The target is UPF0386 protein HNE_3437 from Hyphomonas neptunium.

Target sequence: MDISRAEQRILHLLAQGGRIDLVRDEAGKLTDAHCYSRDGWRYTGLDMALFRKLKRRRTIASERGQPYRITRRGLQLVRSQPDNC

Starting antibody Fv, numbered sequentially along each chain: VH: QVQLQQSGTELMRPGASVKISCKAFGYTFTSYSMNWMKQRPGQGLDWIGYIYVENDFTTNNRKFKGKATLTVDRSSSTAYMELSSLTSEDSAVYYCARGFTFSSPFDYWGQGTLVTVSA VL: DIVLTQSPTYLAVSLGQRATISCRASESVIIFDIDALHWYQQKPGQPPKLLIYRASNLASGIPARFSGSGSRTDFTLTINPVETDDVATYYCQQSSFFTSTFGSGTKLEIK

Nothing here is measured: all structures and outcomes are computed predictions.

## Heavy-chain F100M

Heavy-chain F100, in CDR-H3, packs against target R38 and D39, and its backbone hydrogen-bonds to R38. Which way does binding move with F100M?

Predicted binding moves neither way, so the starting design stays. Methionine keeps the D39 contact, while R38 loses its hydrogen bonds to this position and heavy-chain S31. The aromatic ring seems dispensable.

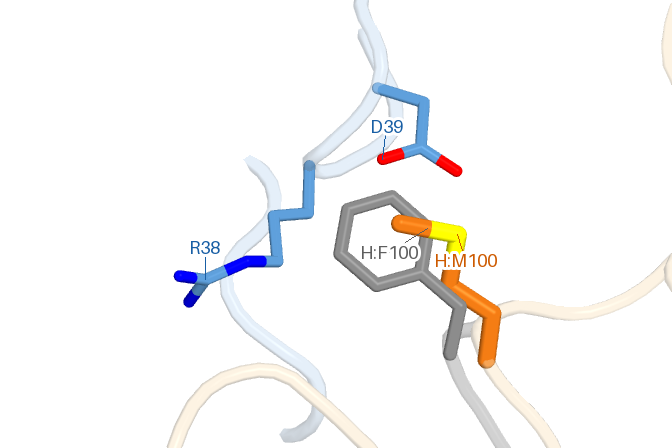
Heavy-chain F100M beside target R38 and D39, with the old side chain gray, the new one orange and target residues blue. The close-ups each come from a single predicted structure, whose polar contacts are dashed; some don't hold up in repeat predictions, and the text doesn't count them.

## Heavy-chain E54G

Heavy-chain E54, in CDR-H2, has no steady contact with the target. Does E54G make a better or a worse binder?

Neither; the prediction stays comparable, and E54 remains. Glycine makes no steady contact either, so the interface probably has little to lose at this stage.

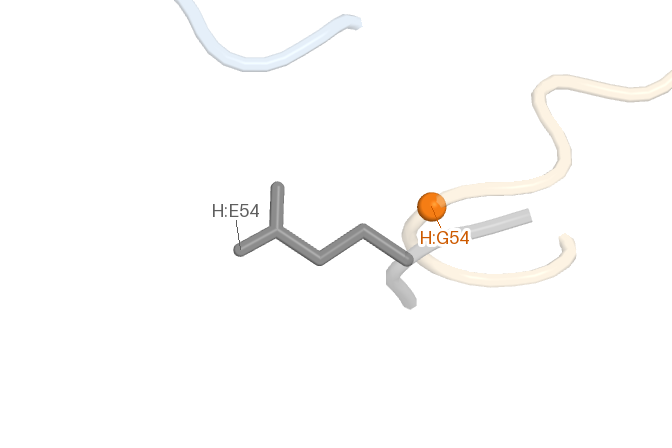
Heavy-chain E54G, with no target residue close enough to be drawn.

## Light-chain F32Y

Light-chain F32, in CDR-L1, rests against target L13, S37, W41 and Y43. What verdict would you give F32Y?

Neutral; predicted binding is flat, and F32 stays. Tyrosine touches the same residues, though heavy-chain F102 loses target L13. The shared ring likely does the work, with no benefit from the hydroxyl.

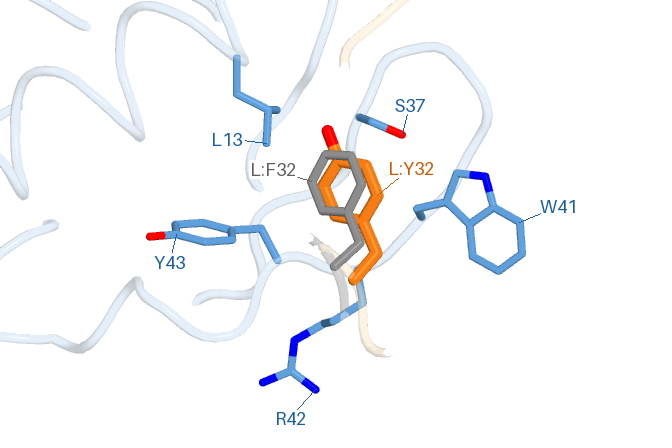
Light-chain F32Y among target L13, S37, W41, R42 and Y43.

## Light-chain I34G

Light-chain I34, in CDR-L1, leans on target W41. In which direction does I34G shift binding?

No shift is predicted, and I34 is retained. Glycine hardly reaches W41, but new contacts may compensate: heavy-chain F57 meets target N84, and heavy-chain F102 and S104 hydrogen-bond to target Q16 and D39, respectively.

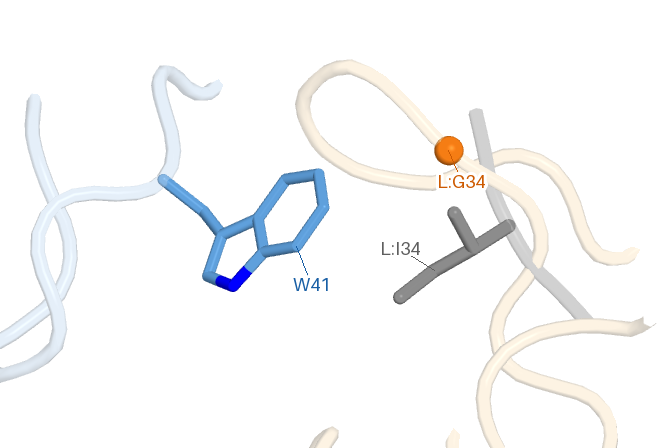
Light-chain I34G beside target W41.

## Heavy-chain S104D

Heavy-chain S104, in CDR-H3, only grazes target D39. Is the binder better or worse with S104D?

It is predicted to be about the same, so serine stays. Aspartate puts a negative charge near D39, but the expected repulsion does not show, perhaps because the contact is peripheral.

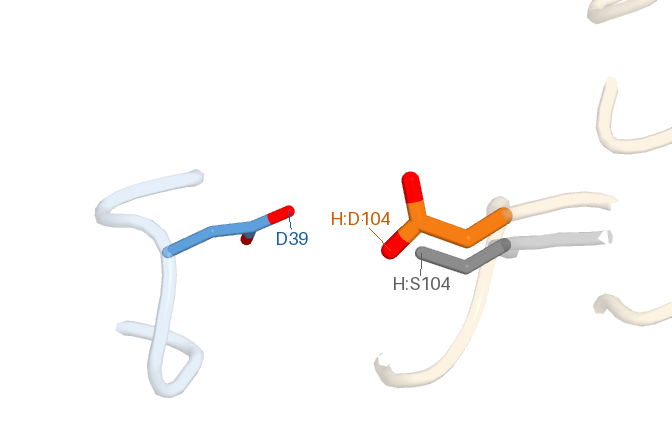
Heavy-chain S104D beside target D39.

## Heavy-chain N55D

Heavy-chain N55, in CDR-H2, hydrogen-bonds to the backbone of target A15, in a helix. How would you judge N55D?

Strongly unfavourable; predicted binding falls sharply, and the substitution is dropped. This candidate cannot be placed reliably on the target, so its contacts are unknown. Asparagine's amide can donate a hydrogen bond to a backbone carbonyl, whereas charged aspartate cannot, which may explain the loss.

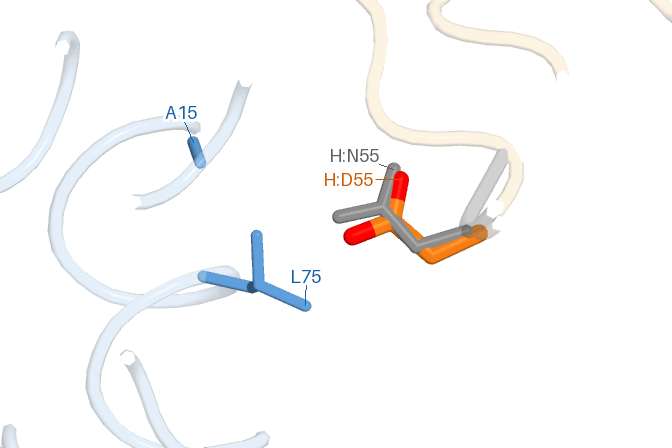
Heavy-chain N55D laid onto the earlier design's pose, beside target A15 and L75.

## Light-chain F98W

Light-chain F98, in CDR-L3, lies against target R5, Q8, R9 and H12, along a helix. Does binding go up or down with F98W?

Predicted binding goes up greatly, making this the best design so far. Tryptophan keeps Q8, R9 and H12, while target R5 now forms a salt bridge with light-chain E27. Heavy-chain T101 gains a hydrogen bond to target Q16, and light-chain F32 reaches target R42. The broader ring probably covers the helix better and helps seat neighbouring loops.

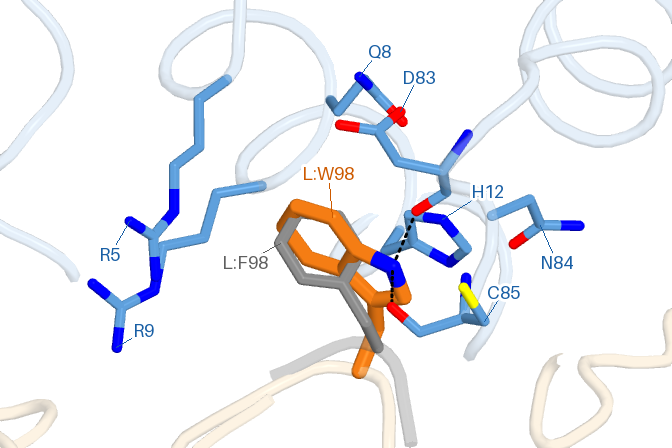
Light-chain F98W with target R5, Q8, R9, H12, D83, N84 and C85.

## Heavy-chain Y52L

Heavy-chain Y52, in CDR-H2, packs against target Q16 and R38 and hydrogen-bonds to R38. Would Y52L give a better or a worse binder?

A worse one, by prediction, so Y52 stays for now. Leucine touches target A15 and Q16 but not R38, which also loses its bond to the heavy-chain F100 backbone. Heavy-chain Y50 stops packing on Q16. In this setting, the weakened hold on R38 may be the cost.

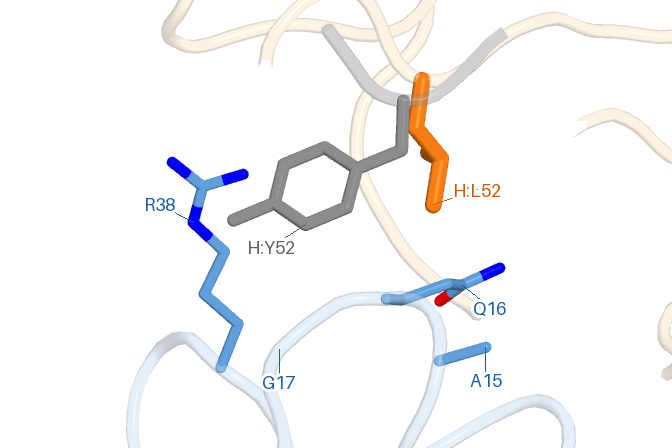
Heavy-chain Y52L near target A15, Q16, G17 and R38.

## Heavy-chain F100R

Heavy-chain F100 still contacts target R38 and D39, with a backbone hydrogen bond to R38. What is your verdict on F100R?

Favourable; predicted binding rises, and this becomes the best design so far. Arginine forms a salt bridge with D39, which methionine could not offer. It also sits near the like-charged R38, but heavy-chain E54 now pairs with that residue. Together these charge pairs likely outweigh the repulsion.

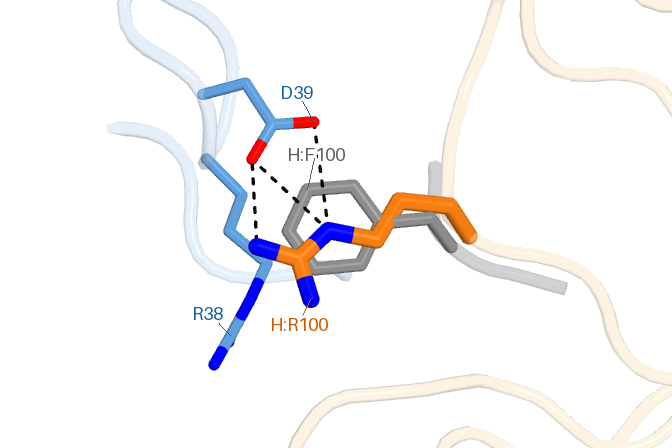
Heavy-chain F100R beside target R38 and D39.

## Light-chain T99K

Light-chain T99, in CDR-L3, touches C85, the target's last residue. Which way does T99K move binding?

Upward; predicted binding improves, and the lysine is carried forward. It packs against target D83 and N84 and hydrogen-bonds to the D83 backbone. Heavy-chain N60 also gains a backbone-to-backbone bond with N84. Lysine's reach probably helps secure the target's tail.

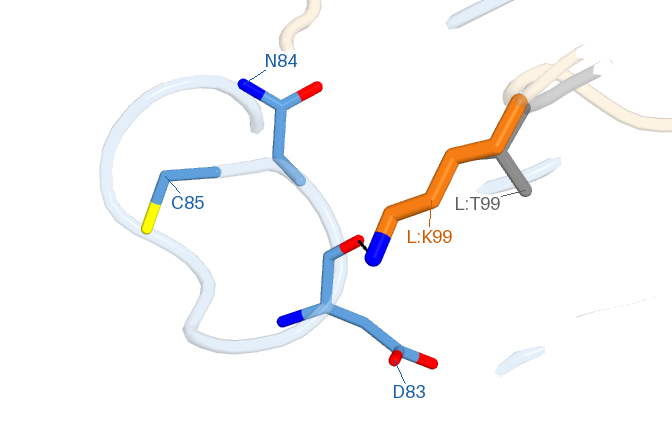
Light-chain T99K beside target D83, N84 and C85.

## Heavy-chain T59K

Heavy-chain T59, in CDR-H2, touches target H12 and hydrogen-bonds to target N84. Does T59K make the binder better or worse?

Worse, according to the prediction, so threonine stays. Lysine keeps H12 and bonds to the backbone of target V78, R79 and Q81. However, N84 loses its bonds to this position and heavy-chain N60, and heavy-chain K65 leaves target C85. The new bonds apparently do not repay a looser grip on the tail.

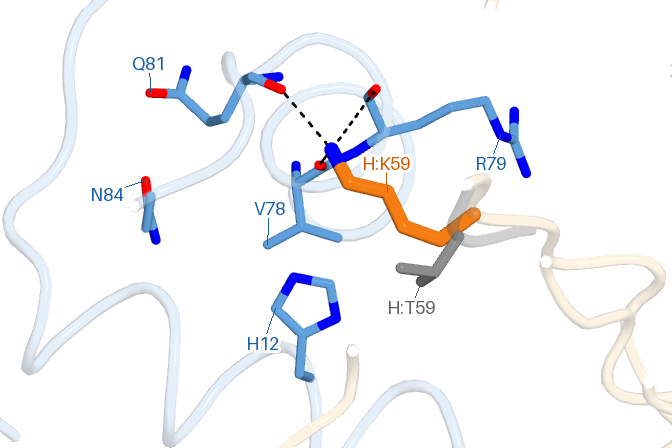
Heavy-chain T59K with target H12, V78, R79, Q81 and N84.

## Heavy-chain Y52L and F106L

Heavy-chain Y52 now contacts target Q16, G17 and R38, hydrogen-bonding to R38 and the Q16 backbone. Heavy-chain F106, in CDR-H3, has no steady target contact. How would you rate Y52L and F106L together?

Favourably; predicted binding goes up, and both enter the best design so far. L52 packs against target A15 and Q16, L106 makes no steady contact, and heavy-chain T59 trades packing on target H12 for N84.

These contacts do not explain the gain, and neither substitution can take the credit. Y52L alone was predicted to hurt an earlier design, so the difference could come from F106L or from the intervening substitutions.

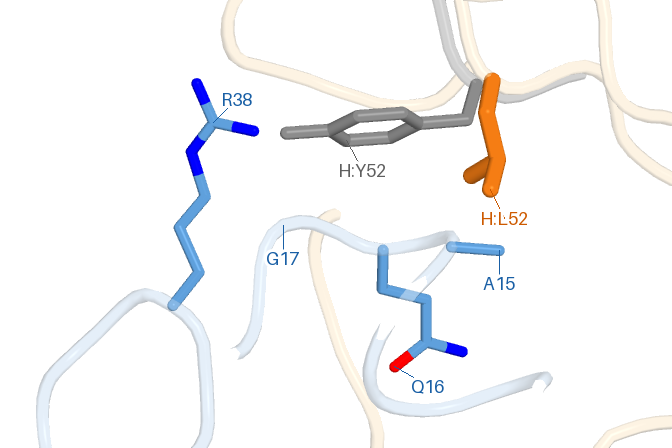
Heavy-chain Y52L near target A15, Q16, G17 and R38.

## Light-chain W98F

Light-chain W98 packs against target Q8, R9 and H12 and now hydrogen-bonds to the backbone of target D83. Where does W98F take binding?

Downward; predicted binding deteriorates, and tryptophan stays. Phenylalanine touches H12 and D83 but loses Q8, R9 and the hydrogen bond. As in the opposite substitution, tryptophan comes out ahead, plausibly through its larger surface and ring NH.

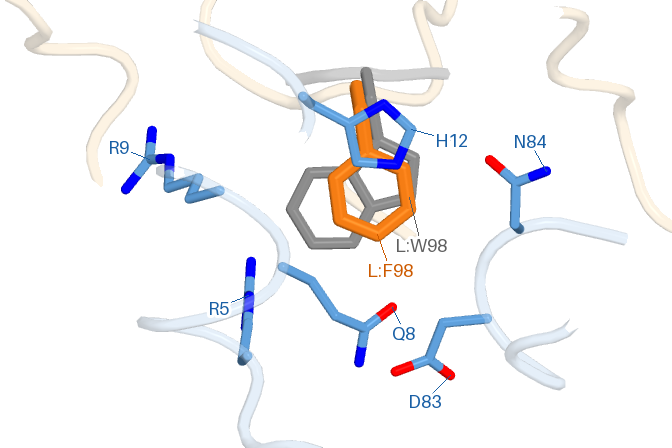
Light-chain W98F with target R5, Q8, R9, H12, D83 and N84.

## Light-chain R54D

Light-chain R54, in CDR-L2, lies against target W41. Is R54D a better or a worse binder?

It is predicted to be much worse, and is discarded. No dependable binding position emerges, so the cause is uncertain. Arginine can lie favourably across a tryptophan ring, something short, negative aspartate does poorly.

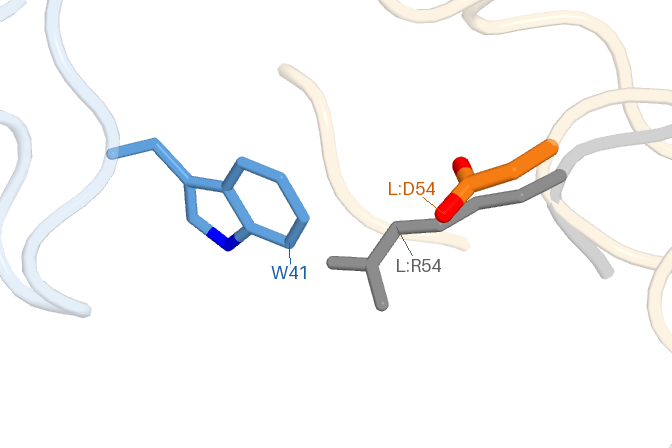
Light-chain R54D beside target W41.

## Light-chain I31T

Light-chain I31, in CDR-L1, packs against target Y43. What verdict does I31T deserve?

Unfavourable; predicted binding goes down, so isoleucine remains. Threonine loses Y43 and only brushes target R9, while heavy-chain F102 stops packing on target Q16. The smaller, more polar side chain likely offers the tyrosine too little hydrophobic surface.

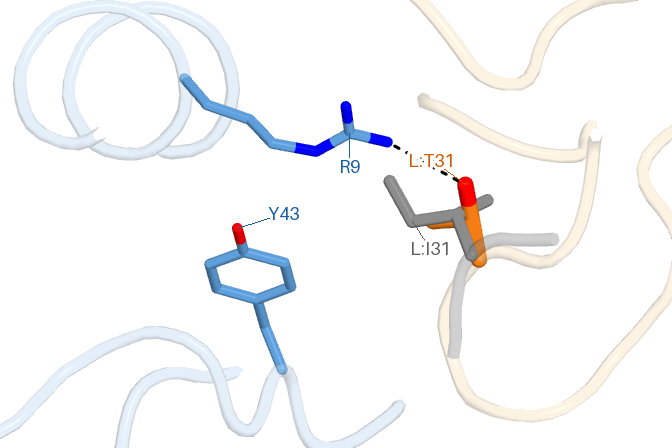
Light-chain I31T near target R9 and Y43.

## Heavy-chain F102M

Heavy-chain F102, in CDR-H3, rests on target H12, L13 and Q16, with a backbone hydrogen bond to Q16. Does F102M raise or lower binding?

Neither; predicted binding holds steady, and F102 is kept. Methionine preserves these contacts and also reaches target R9. Hydrophobic bulk seems to matter here more than aromaticity.

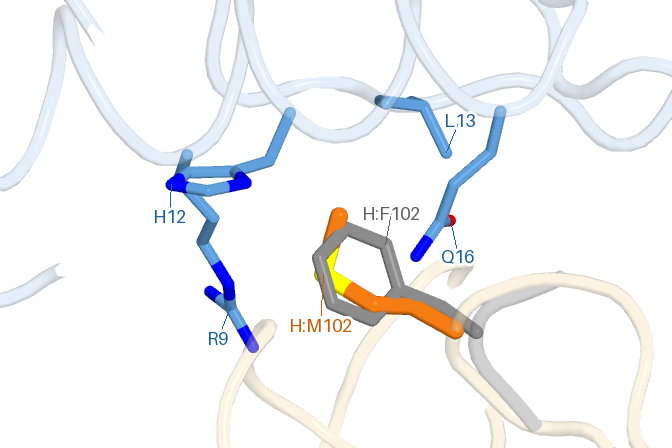
Heavy-chain F102M with target R9, H12, L13 and Q16.

## Light-chain F97L

Light-chain F97, in CDR-L3, packs against target R5. Would you expect a better or a worse binder from F97L?

The prediction is a much worse one, so phenylalanine stays. Leucine still touches R5, but light-chain W98 loses its bond to target D83, and heavy-chain R62 leaves target C85. The contacts only partly explain so large a drop; the ring may support the loop's shape or stack with the arginine.

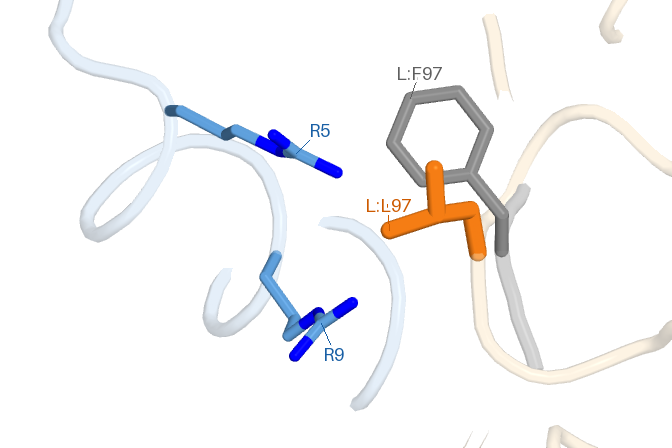
Light-chain F97L near target R5 and R9.

## Heavy-chain N55S

Heavy-chain N55 still hydrogen-bonds to the backbone of target A15. How do you judge N55S?

Strongly unfavourable; predicted binding drops steeply, and asparagine stays. Serine makes no steady target contact, and heavy-chain T58 and T59 lose their bonds to target N84. With aspartate also faring badly, this position appears to need both asparagine's reach and its hydrogen-bond donor.

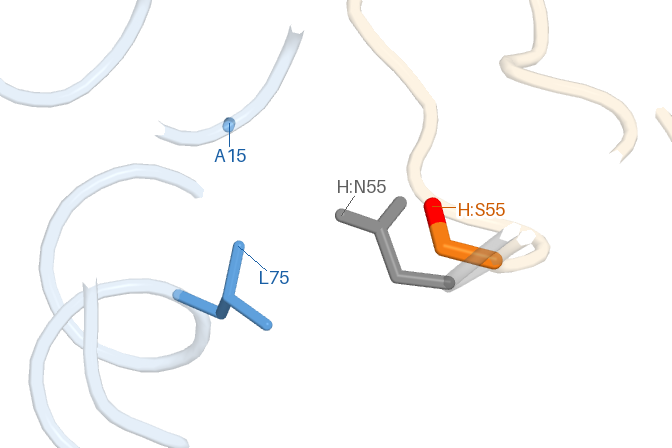
Heavy-chain N55S near target A15 and L75.

## What this target wants

The best design overall carries heavy-chain Y52L, F100R and F106L with light-chain F98W and T99K. It is predicted to bind far better than the starting design, with a confidently modelled interface.

Final sequence: VH: QVQLQQSGTELMRPGASVKISCKAFGYTFTSYSMNWMKQRPGQGLDWIGYILVENDFTTNNRKFKGKATLTVDRSSSTAYMELSSLTSEDSAVYYCARGRTFSSPLDYWGQGTLVTVSA VL: DIVLTQSPTYLAVSLGQRATISCRASESVIIFDIDALHWYQQKPGQPPKLLIYRASNLASGIPARFSGSGSRTDFTLTINPVETDDVATYYCQQSSFWKSTFGSGTKLEIK

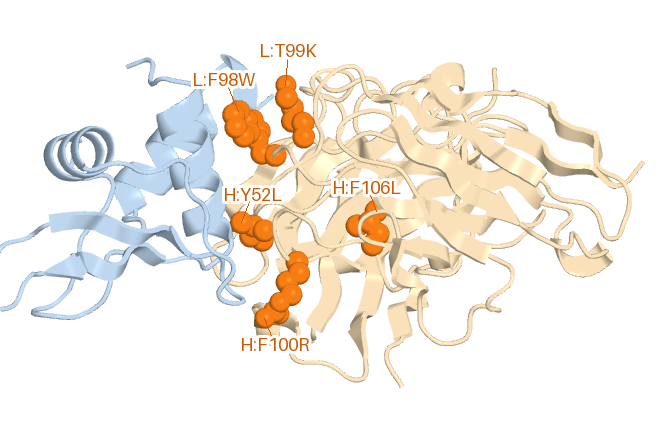
The final complex, with the target pale blue, the binder pale orange and side chains that differ from the start as orange spheres.

Along the target's R5 to Q16 helix, the predictions favor large side chains: phenylalanine at light-chain 97, tryptophan at light-chain 98, and phenylalanine or methionine at heavy-chain 102. They strongly favor asparagine at heavy-chain 55, bonded to the target A15 backbone. Nearby, heavy-chain F57 packs between this helix and target L75, V78 and R79, though no substitution tests it.

On the target's S37 to Y43 loop, they favor arginine at heavy-chain 100 to pair with D39, alongside heavy-chain E54 paired with R38. Around target W41 and Y43, they favor isoleucine at light-chain 31 and arginine at light-chain 54, and accept phenylalanine or tyrosine at light-chain 32. At the target's tail, they favor lysine at light-chain 99 and threonine at heavy-chain 59, which hydrogen-bond to D83 and N84.

The predictions argue against replacing heavy-chain N55 with aspartate or serine, making light-chain 54 acidic, shrinking light-chain 31, 97 or 98, or putting lysine at heavy-chain 59. Leucine at heavy-chain 52 is favored only in the combination tested with F106L.